Biochemist: The target is an HPt domain-containing protein from Pseudoalteromonas: MFNPNTIQQLKDDVGVDVLTQLMQVFLTESTKLVEQLTAKSVQQSEIERLAHSLKSCARSYGADQLADIAADIENAAKSSPELAIIESKISLLSEVHKKTLNSLPKLN

The starting nanobody, numbered sequentially, is: EVQLVESGGGLVQPGGSLRLSCAASGFTLSSHWISWVRQAPGKGLEWIGTIADSGTLFYNPSLKSLVTISRDNSKNTLYLQMNSLRAEDTATYYCAAAASGGPFVGFRFLAYWGQGTTVTVSS

Backbone model:
């Protein structure tokens, strides 16, 4: 679930100890954003901003599948007012996020 | 357009404290992830910590007990409080941000840098 080239490049830049902290950064921030996006109380006016933040966070840490889902949500909120389309993309989010987090221990 | 300006550096005795400032212009600090980074003379860059756009704080584990990052949104200014300073904390201190405004993912992705402020810890 993580792009190995992105992870290795980050590891080369900052070392293992800082990389471990940055993976905790990813876990903490991505969980907050997914919880906000999947909450039934989410305001339609916030969906584009939240999806943009999730896309940026996920792409930066090499979680490309999660970033792709977030990008789809962002684009739907930006260019299409149809709530059903936005909701269908959000419905995939929790599963992809869970799979992404389950792969974290494999990064060393 | 986008500018970061560090200040507050100077000479301090071992055991002392110092608060550095990073004033931002051309963007709102609370919309961006901002990092503090330092470089000791003759050494490479070292990540100190990062504040997320949400306000969540992340620190280099080896420095966590020595530093505190805070933000004053009304002044569009970020702070680095340093305590119990040692000679090895002598460095130029920078605030920096990625062009994306996103998380810290390595020094090569930091596009906006301040000029730095120098801290010298000497007895």
């Amino acid at each position: 679930m993580f792009n190995p080239n992105t992870i290795q490049q980050l590891k080369d830049d900052v070392g293992v100890d800082v990389l471990t902290q940055l993976m905790q950064v990813f876990l903490t921030e991505s969980t907050k954003l997914v919880e906000q996006l999947t909450a039934k109380s989410v305001q339609q006016s916030e969906i584009e901003r939240l999806a943009h933040s999730l896309k940026s966070c996920a792409r930066s840490y090499g979680a490309d599948q999660l970033a792709d889902i977030a990008a789809d949500i962002e684009n739907a909120a930006k260019s299409s007012p149809e709530l059903a389309i936005i909701e269908s993309k959000i419905s995939l989010l929790s599963e992809v996020h869970k799979k992404t987090l389950n792969s974290l221990p494999k990064l060393n | 357009e986008v500018q970061l300006v560090e200040s507050g550096g100077g000479l301090v005795q071992p055991g002392g404290s110092l608060r550095l400032s990073c004033a931002a212009s051309g963007f709102t600090l609370s919309s961006h992830w901002i990092s503090w980074v330092r470089q000791a003379p003759g050494k490479g860059l070292e990540w100190i910590g990062t504040i997320a756009d949400s306000g969540t704080l992340f620190y280099n584990p080896s420095l966590k007990s020595l530093v505190t990052i805070s933000r004053d949104n009304s002044k569009n200014t970020l702070y680095l409080q340093m305590n119990s300073l040692r000679a090895e904390d002598t460095a130029t201190y920078y605030c920096a941000a990625a062009a994306s405004g996103g998380p810290f993912v390595g020094f090569r992705f930091l596009a906006y840098w301040g000029q730095g402020t120098t801290v010298t810890v000497s007895s």

All structures and effects on binding here are computer predictions, not measurements.

The first trial gives the binder serine in place of Ala52, glutamate in place of Ser100, serine in place of Pro103 and proline in place of Val105. What happens?

Structural biologist: The ranking is essentially unchanged. Ser103 gains a hydrogen bond to target Tyr61 but loses proline's packing on target Cys57, while Pro105 gives up valine's packing on target Ser60 and Tyr61. The pose shifts, and gains may offset losses. The starting design remains the template.

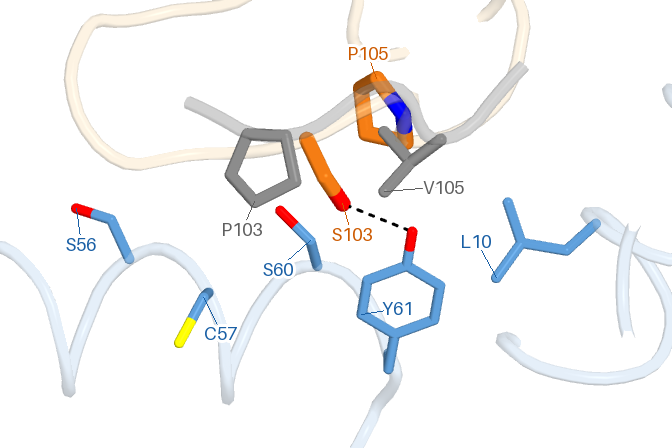
Serine in place of Pro103 and proline in place of Val105 (old side chains gray, new orange), with target Leu10, Cys57, Ser60 and Tyr61 in blue. The close-ups each come from a single predicted structure, whose polar contacts are dashed; some don't hold up in repeat predictions, and the text doesn't count them.

Biochemist: What about threonine in place of Phe58, arginine in place of Tyr59, leucine in place of Ser100 and glutamine in place of Pro103?

Structural biologist: That ranks lower. Its pose is uncertain, but polar replacements may weaken the packing of Phe58 on target Val25 and of Pro103 on target Cys57 and Tyr61.

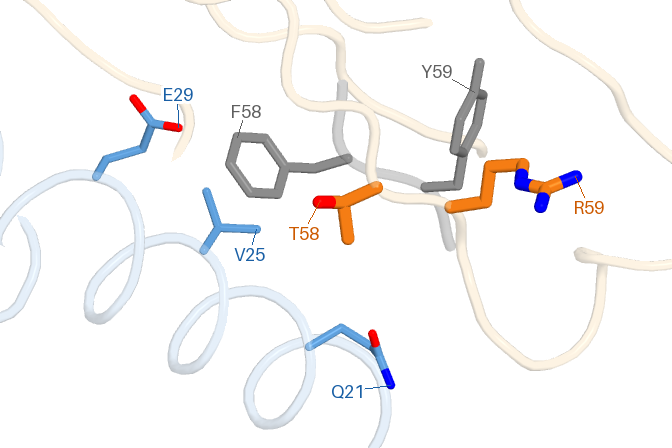
Threonine in place of Phe58 and arginine in place of Tyr59, with target Gln21 and Val25.

Biochemist: And aspartate in place of Thr56, tryptophan in place of Tyr59, aspartate in place of Gly106 and lysine in place of Arg108?

Structural biologist: Predicted affinity decreases. No reliable pose emerges, but Gly106 lies beside target Asp13, which could repel another aspartate.

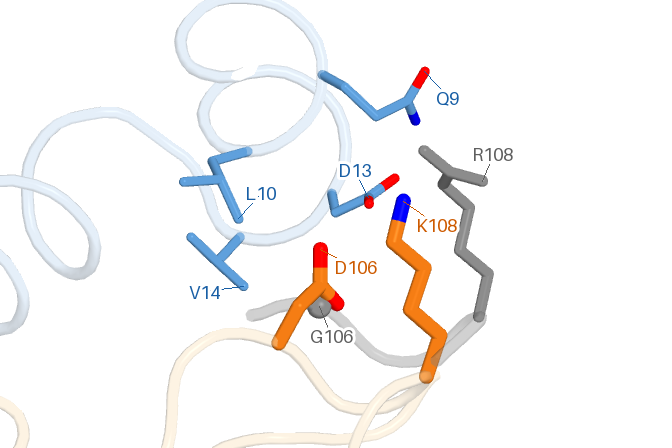
Aspartate in place of Gly106 and lysine in place of Arg108, with target Leu10 and Asp13.

Biochemist: Next come aspartate in place of Ala99, valine in place of Pro103, serine in place of Arg108 and leucine in place of Phe109.

Structural biologist: The predicted effect is negative. Serine cannot reproduce Arg108's salt bridge to target Asp13, but with the new contacts unknown, I can't single out that swap.

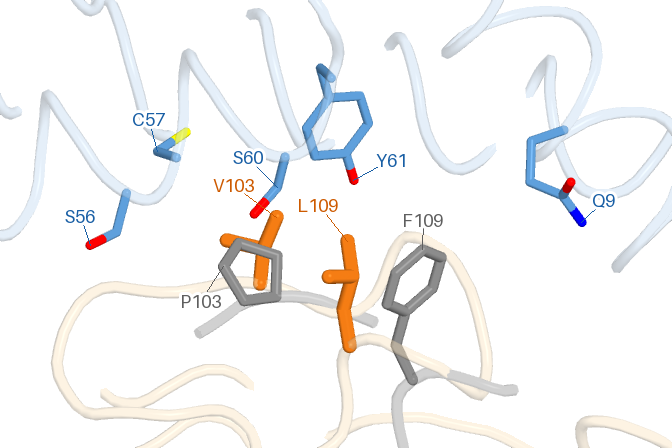
Valine in place of Pro103 and leucine in place of Phe109, with target Gln9, Cys57 and Tyr61.

Biochemist: How about phenylalanine in place of Trp33, threonine in place of Tyr59, tyrosine in place of Pro103 and aspartate in place of Phe104?

Structural biologist: It ranks far lower, without a dependable pose. In the template, Phe104 rests against target Val14 and Leu22, a hydrophobic patch where burying a charge would probably be costly.

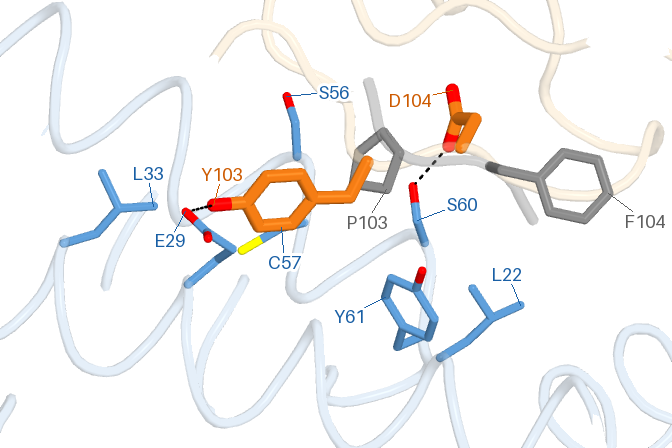
Tyrosine in place of Pro103 and aspartate in place of Phe104, with target Leu22, Cys57 and Tyr61.

Biochemist: Then proline in place of Ser54, threonine in place of Gly106, tryptophan in place of Phe107 and glutamine in place of Arg108?

Structural biologist: The modelled interface deteriorates. Larger residues at binder positions 106 and 107 might crowd target Asp13, although the variant's placement is too uncertain to tell.

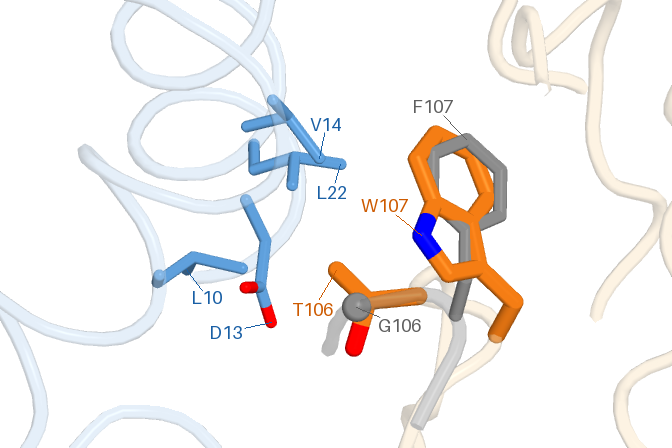
Tryptophan in place of Phe107 and threonine in place of Gly106, overlaid on the template's pose, with target Leu10, Asp13 and Val14.

Biochemist: What follows from leucine in place of Trp33, arginine in place of Ser54, glycine in place of Phe58 and valine in place of Phe107?

Structural biologist: Predicted affinity decreases sharply. Three aromatic side chains disappear, including the two covering target Val25. Lost hydrophobic contact is plausible, though no clear pose confirms it.

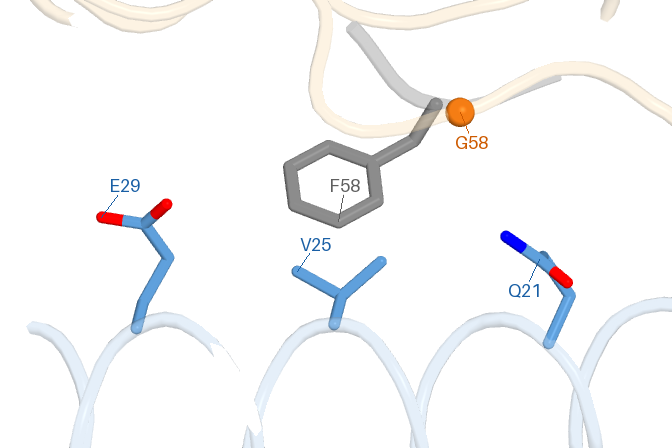
Glycine in place of Phe58, overlaid on the template's pose, with target Gln21, Val25 and Glu29.

Biochemist: And aspartate in place of Tyr59, with leucine in place of both Arg108 and Phe109?

Structural biologist: The predicted effect is about neutral, so the template stays. The salt bridge to target Asp13 goes, while binder Ser54 gains a hydrogen bond to target Glu29. Perhaps the bridge matters little, or the new bond compensates.

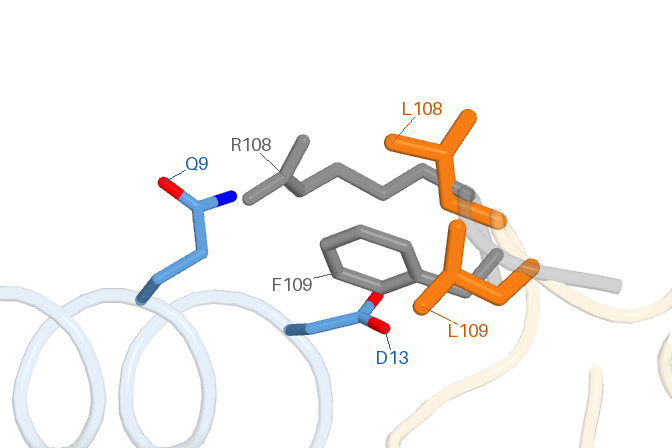
Leucine in place of both Arg108 and Phe109, with target Gln9 and Asp13.

Biochemist: The next trial has asparagine in place of Phe58, valine in place of Phe104, phenylalanine in place of Val105 and asparagine in place of Phe109.

Structural biologist: It is predicted to destabilize the complex. The geometry is unresolved, but removing the rings of Phe58 and Phe104 may uncover target Val14, Leu22 and Val25.

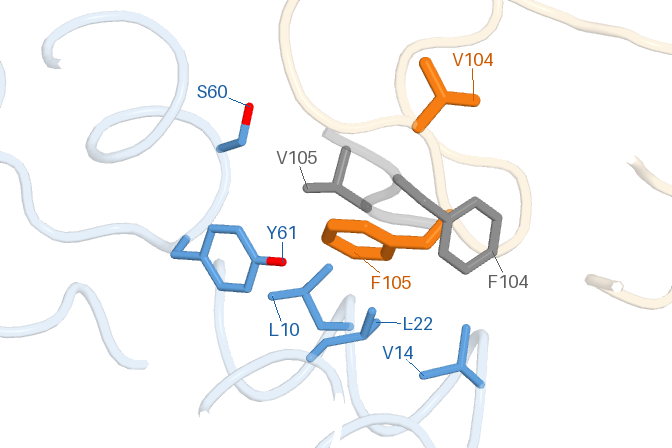
Phenylalanine in place of Val105 and valine in place of Phe104, with target Val14, Leu22 and Tyr61.

Biochemist: What about leucine in place of Trp33 and histidine in place of Phe58?

Structural biologist: The pair ranks lower. Both original residues lean on target Val25, which smaller or more polar replacements may cover less well. There is no trustworthy pose to check.

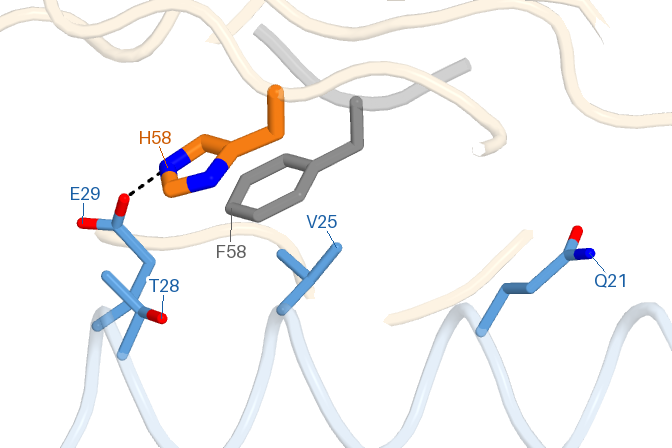
Histidine in place of Phe58, with target Gln21, Val25, Thr28 and Glu29.

Biochemist: And tryptophan in place of Thr56, leucine in place of Phe58 and phenylalanine in place of Val105?

Structural biologist: The modelled interface deteriorates, and the pose is in doubt. The swaps remove the hydroxyl group of Thr56, which hydrogen-bonds to target Lys32, and the ring on target Val25. Added bulk near target Tyr61 could also contribute.

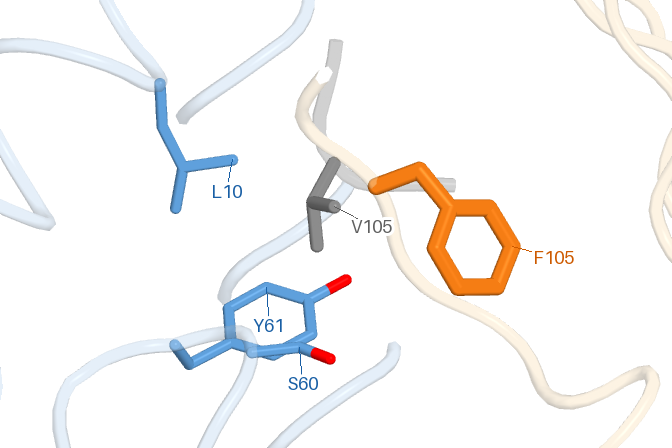
Phenylalanine in place of Val105, with target Leu10, Ser60 and Tyr61.

Biochemist: How do threonine in place of Asp53 and lysine in place of Phe104 fare?

Structural biologist: Their predicted effect is negative. Threonine removes a like charge near target Glu29, but lysine probably suits target Val14 and Leu22 poorly. I infer that from the old contacts, as the new ones are unclear.

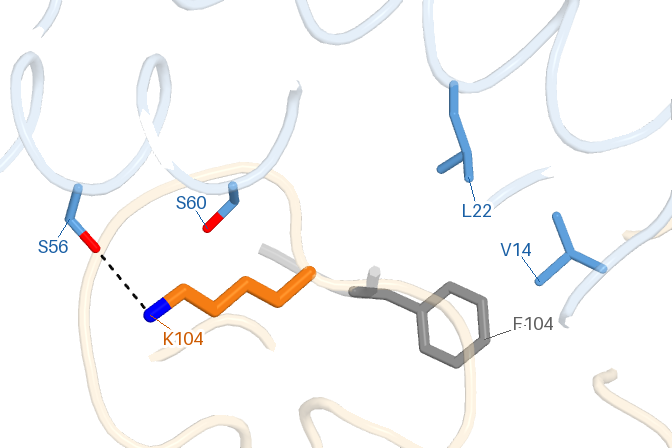
Lysine in place of Phe104, with target Val14 and Leu22.

Biochemist: Now asparagine in place of Ser31, threonine in place of Asp53, proline in place of Ser100 and glycine in place of Phe109?

Structural biologist: This ranks lower, with no settled pose. None of the original residues makes a substantial favorable contact, so the contacts don't explain it.

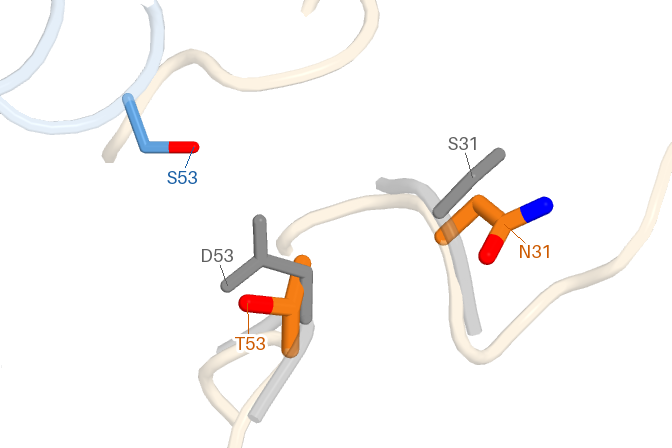
Threonine in place of binder Asp53 and asparagine in place of Ser31, with target Ser53.

Biochemist: And lysine in place of Ser54, serine in place of Thr56, threonine in place of Val105 and tryptophan in place of Phe109?

Structural biologist: Predicted affinity holds roughly steady, and the template stays. Thr105, shaped like valine, keeps the packing on target Ser60 and Tyr61. Losing the hydrogen bond to target Lys32 and putting Lys54 near target Arg49 bring no evident net penalty.

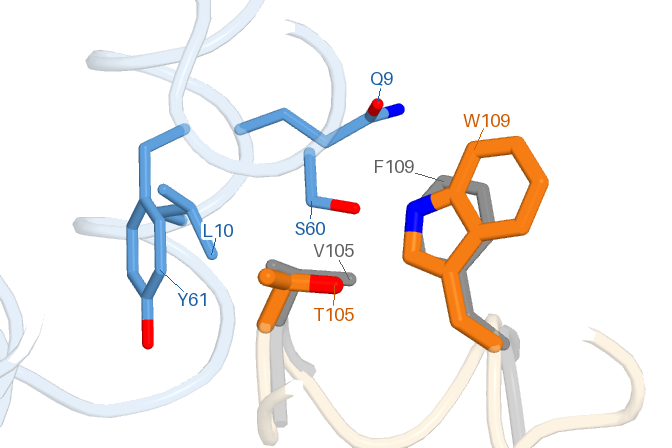
Threonine in place of Val105 and tryptophan in place of Phe109, with target Gln9, Ser60 and Tyr61.

Biochemist: What about aspartate in place of Ala99, proline in place of Val105 and glycine in place of Phe109?

Structural biologist: The modelled interface improves, and this becomes the template. Local contacts hardly explain it: Asp99 grazes target His52, Pro105 makes less contact than valine, and Gly109 makes no lasting contact. However, the pose shifts and binder Asp53 no longer sits close to target Glu29, which may relieve repulsion.

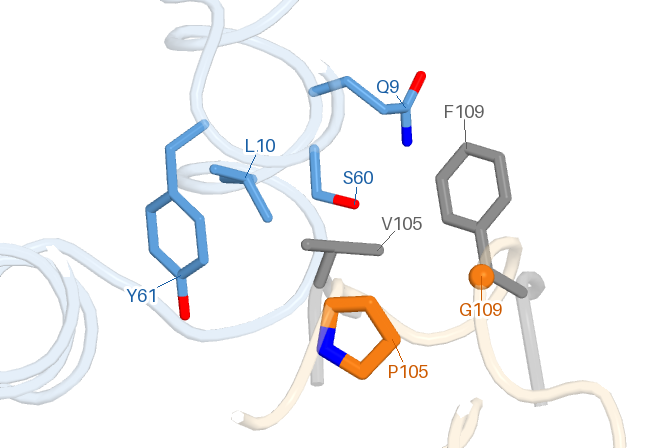
Proline in place of Val105 and glycine in place of Phe109, with target Gln9, Leu10, Ser60 and Tyr61.

Biochemist: On that template, what do glycine in place of Ser100 and glutamine in place of Gly106 do?

Structural biologist: They are predicted to destabilize the complex greatly. The binder can't be placed reliably, but Gly106 lies beside target Leu10 and Asp13, where glutamine may not fit.

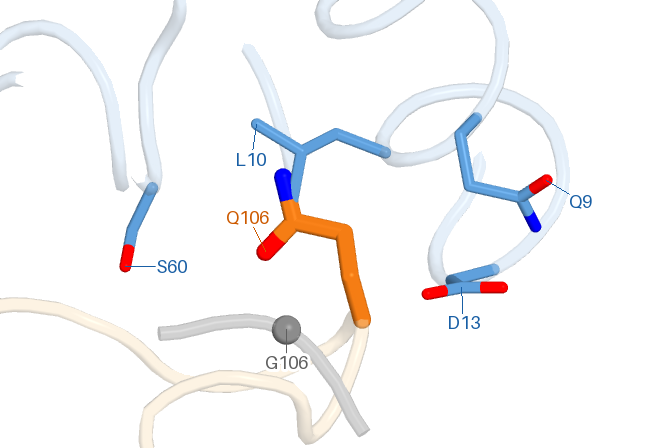
Glutamine in place of Gly106, overlaid on the template's pose, with target Leu10 and Asp13.

Biochemist: And glycine in place of Ser100 with lysine in place of Phe107?

Structural biologist: Predicted affinity increases, and both swaps join the template. Phe107 packs against target Asp13 and Val14, whereas lysine concentrates on Asp13, adding a salt bridge and a backbone hydrogen bond. Binder Trp33 and Phe58 gain packing on target Leu22, and Phe58 on target Val18. Since Gly100 appears here too, Gln106 is the likelier problem in the previous trial.

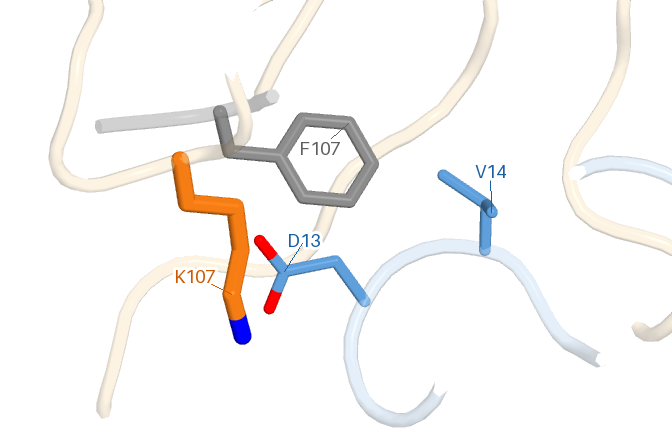
Lysine in place of Phe107, with target Asp13 and Val14.

Biochemist: Next are threonine in place of Ile34, proline in place of Gly100, isoleucine in place of Lys107 and serine in place of Arg108.

Structural biologist: That ranks higher and becomes the template. Ile107 loses the salt bridge to target Asp13 but keeps the backbone hydrogen bond and packing, so the charge seems dispensable. Binder Pro61 gains contact with target Val18, while Ser108 only brushes target Gln9 and Asp99 loses a hydrogen bond to target His52. Proline may stiffen the CDR3 loop, but the contacts alone don't explain the gain.

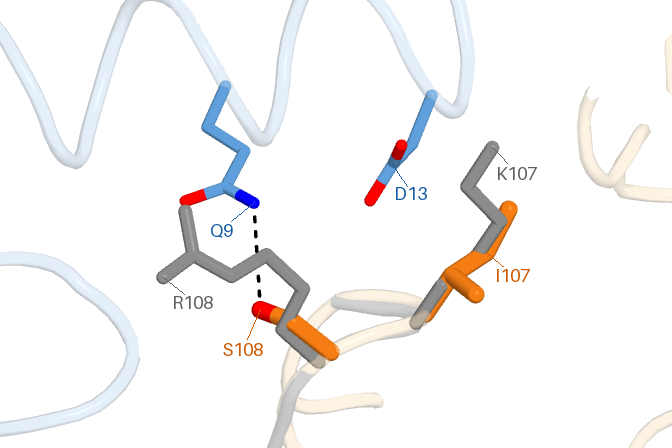
Isoleucine in place of Lys107 and serine in place of Arg108, with target Gln9 and Asp13.

Biochemist: What about leucine in place of Phe58, tyrosine in place of Phe104, glycine in place of Pro105 and valine in place of Ile107?

Structural biologist: The modelled interface deteriorates markedly. Leu58 loses packing on target Val18, Val107 on target Asp13, and Trp33 on target Leu22, while binder Asp53 again approaches target Glu29. Tyr104 keeps phenylalanine's contacts, so the cost may lie in those scattered changes.

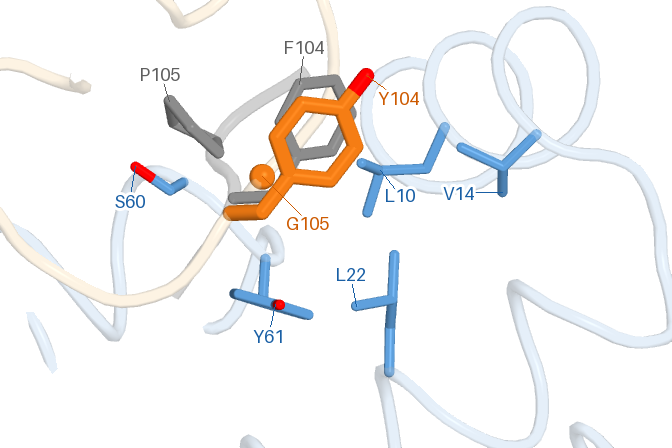
Tyrosine in place of Phe104 and glycine in place of Pro105, with target Val14, Leu22, Ser60 and Tyr61.

Biochemist: Which design is best overall?

Structural biologist: The template from the eighteenth trial ranks far higher than the start and has a confidently predicted interface. It carries Thr34, Asp99, Pro100, Pro105, Ile107, Ser108 and Gly109: EVQLVESGGGLVQPGGSLRLSCAASGFTLSSHWTSWVRQAPGKGLEWIGTIADSGTLFYNPSLKSLVTISRDNSKNTLYLQMNSLRAEDTATYYCAAADPGGPFPGISGLAYWGQGTTVTVSS

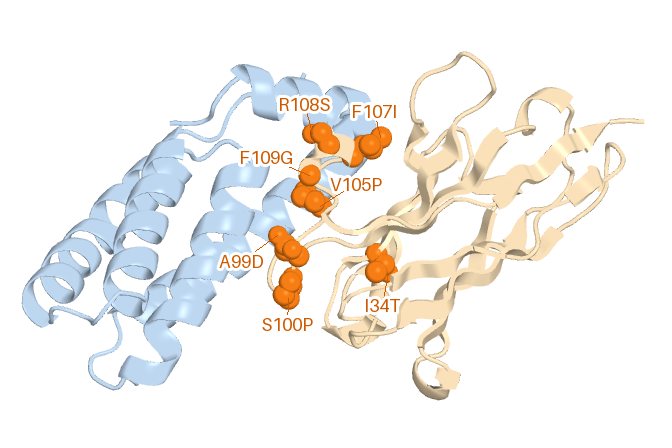
The final complex, with the target pale blue, the binder pale orange and side chains that differ from the start as orange spheres.

Biochemist: So what does this target want from a binder?

Structural biologist: The predictions favor aromatic cover for the hydrophobic face of its helices: binder Trp33 on target Leu22 and Val25, Trp47 on target Val14 and Val18, Phe58 on target Val18 and Leu22, and Phe104 on target Val14 and Leu22. Compact prolines add to it, Pro61 on target Val18 and Pro103 on target Val25 and Tyr61. Backbone hydrogen bonds link Phe104 to target Tyr61 and Ile107 to target Asp13, where a side chain that packs seems sufficient without a salt bridge.

They disfavor smaller or more polar residues at binder positions 33, 58 and 104, anything larger than glycine at 106, and probably negative charge near target Glu29. Because the swaps always come in groups, and Trp47 and Pro61 never vary, each of these preferences is an inference.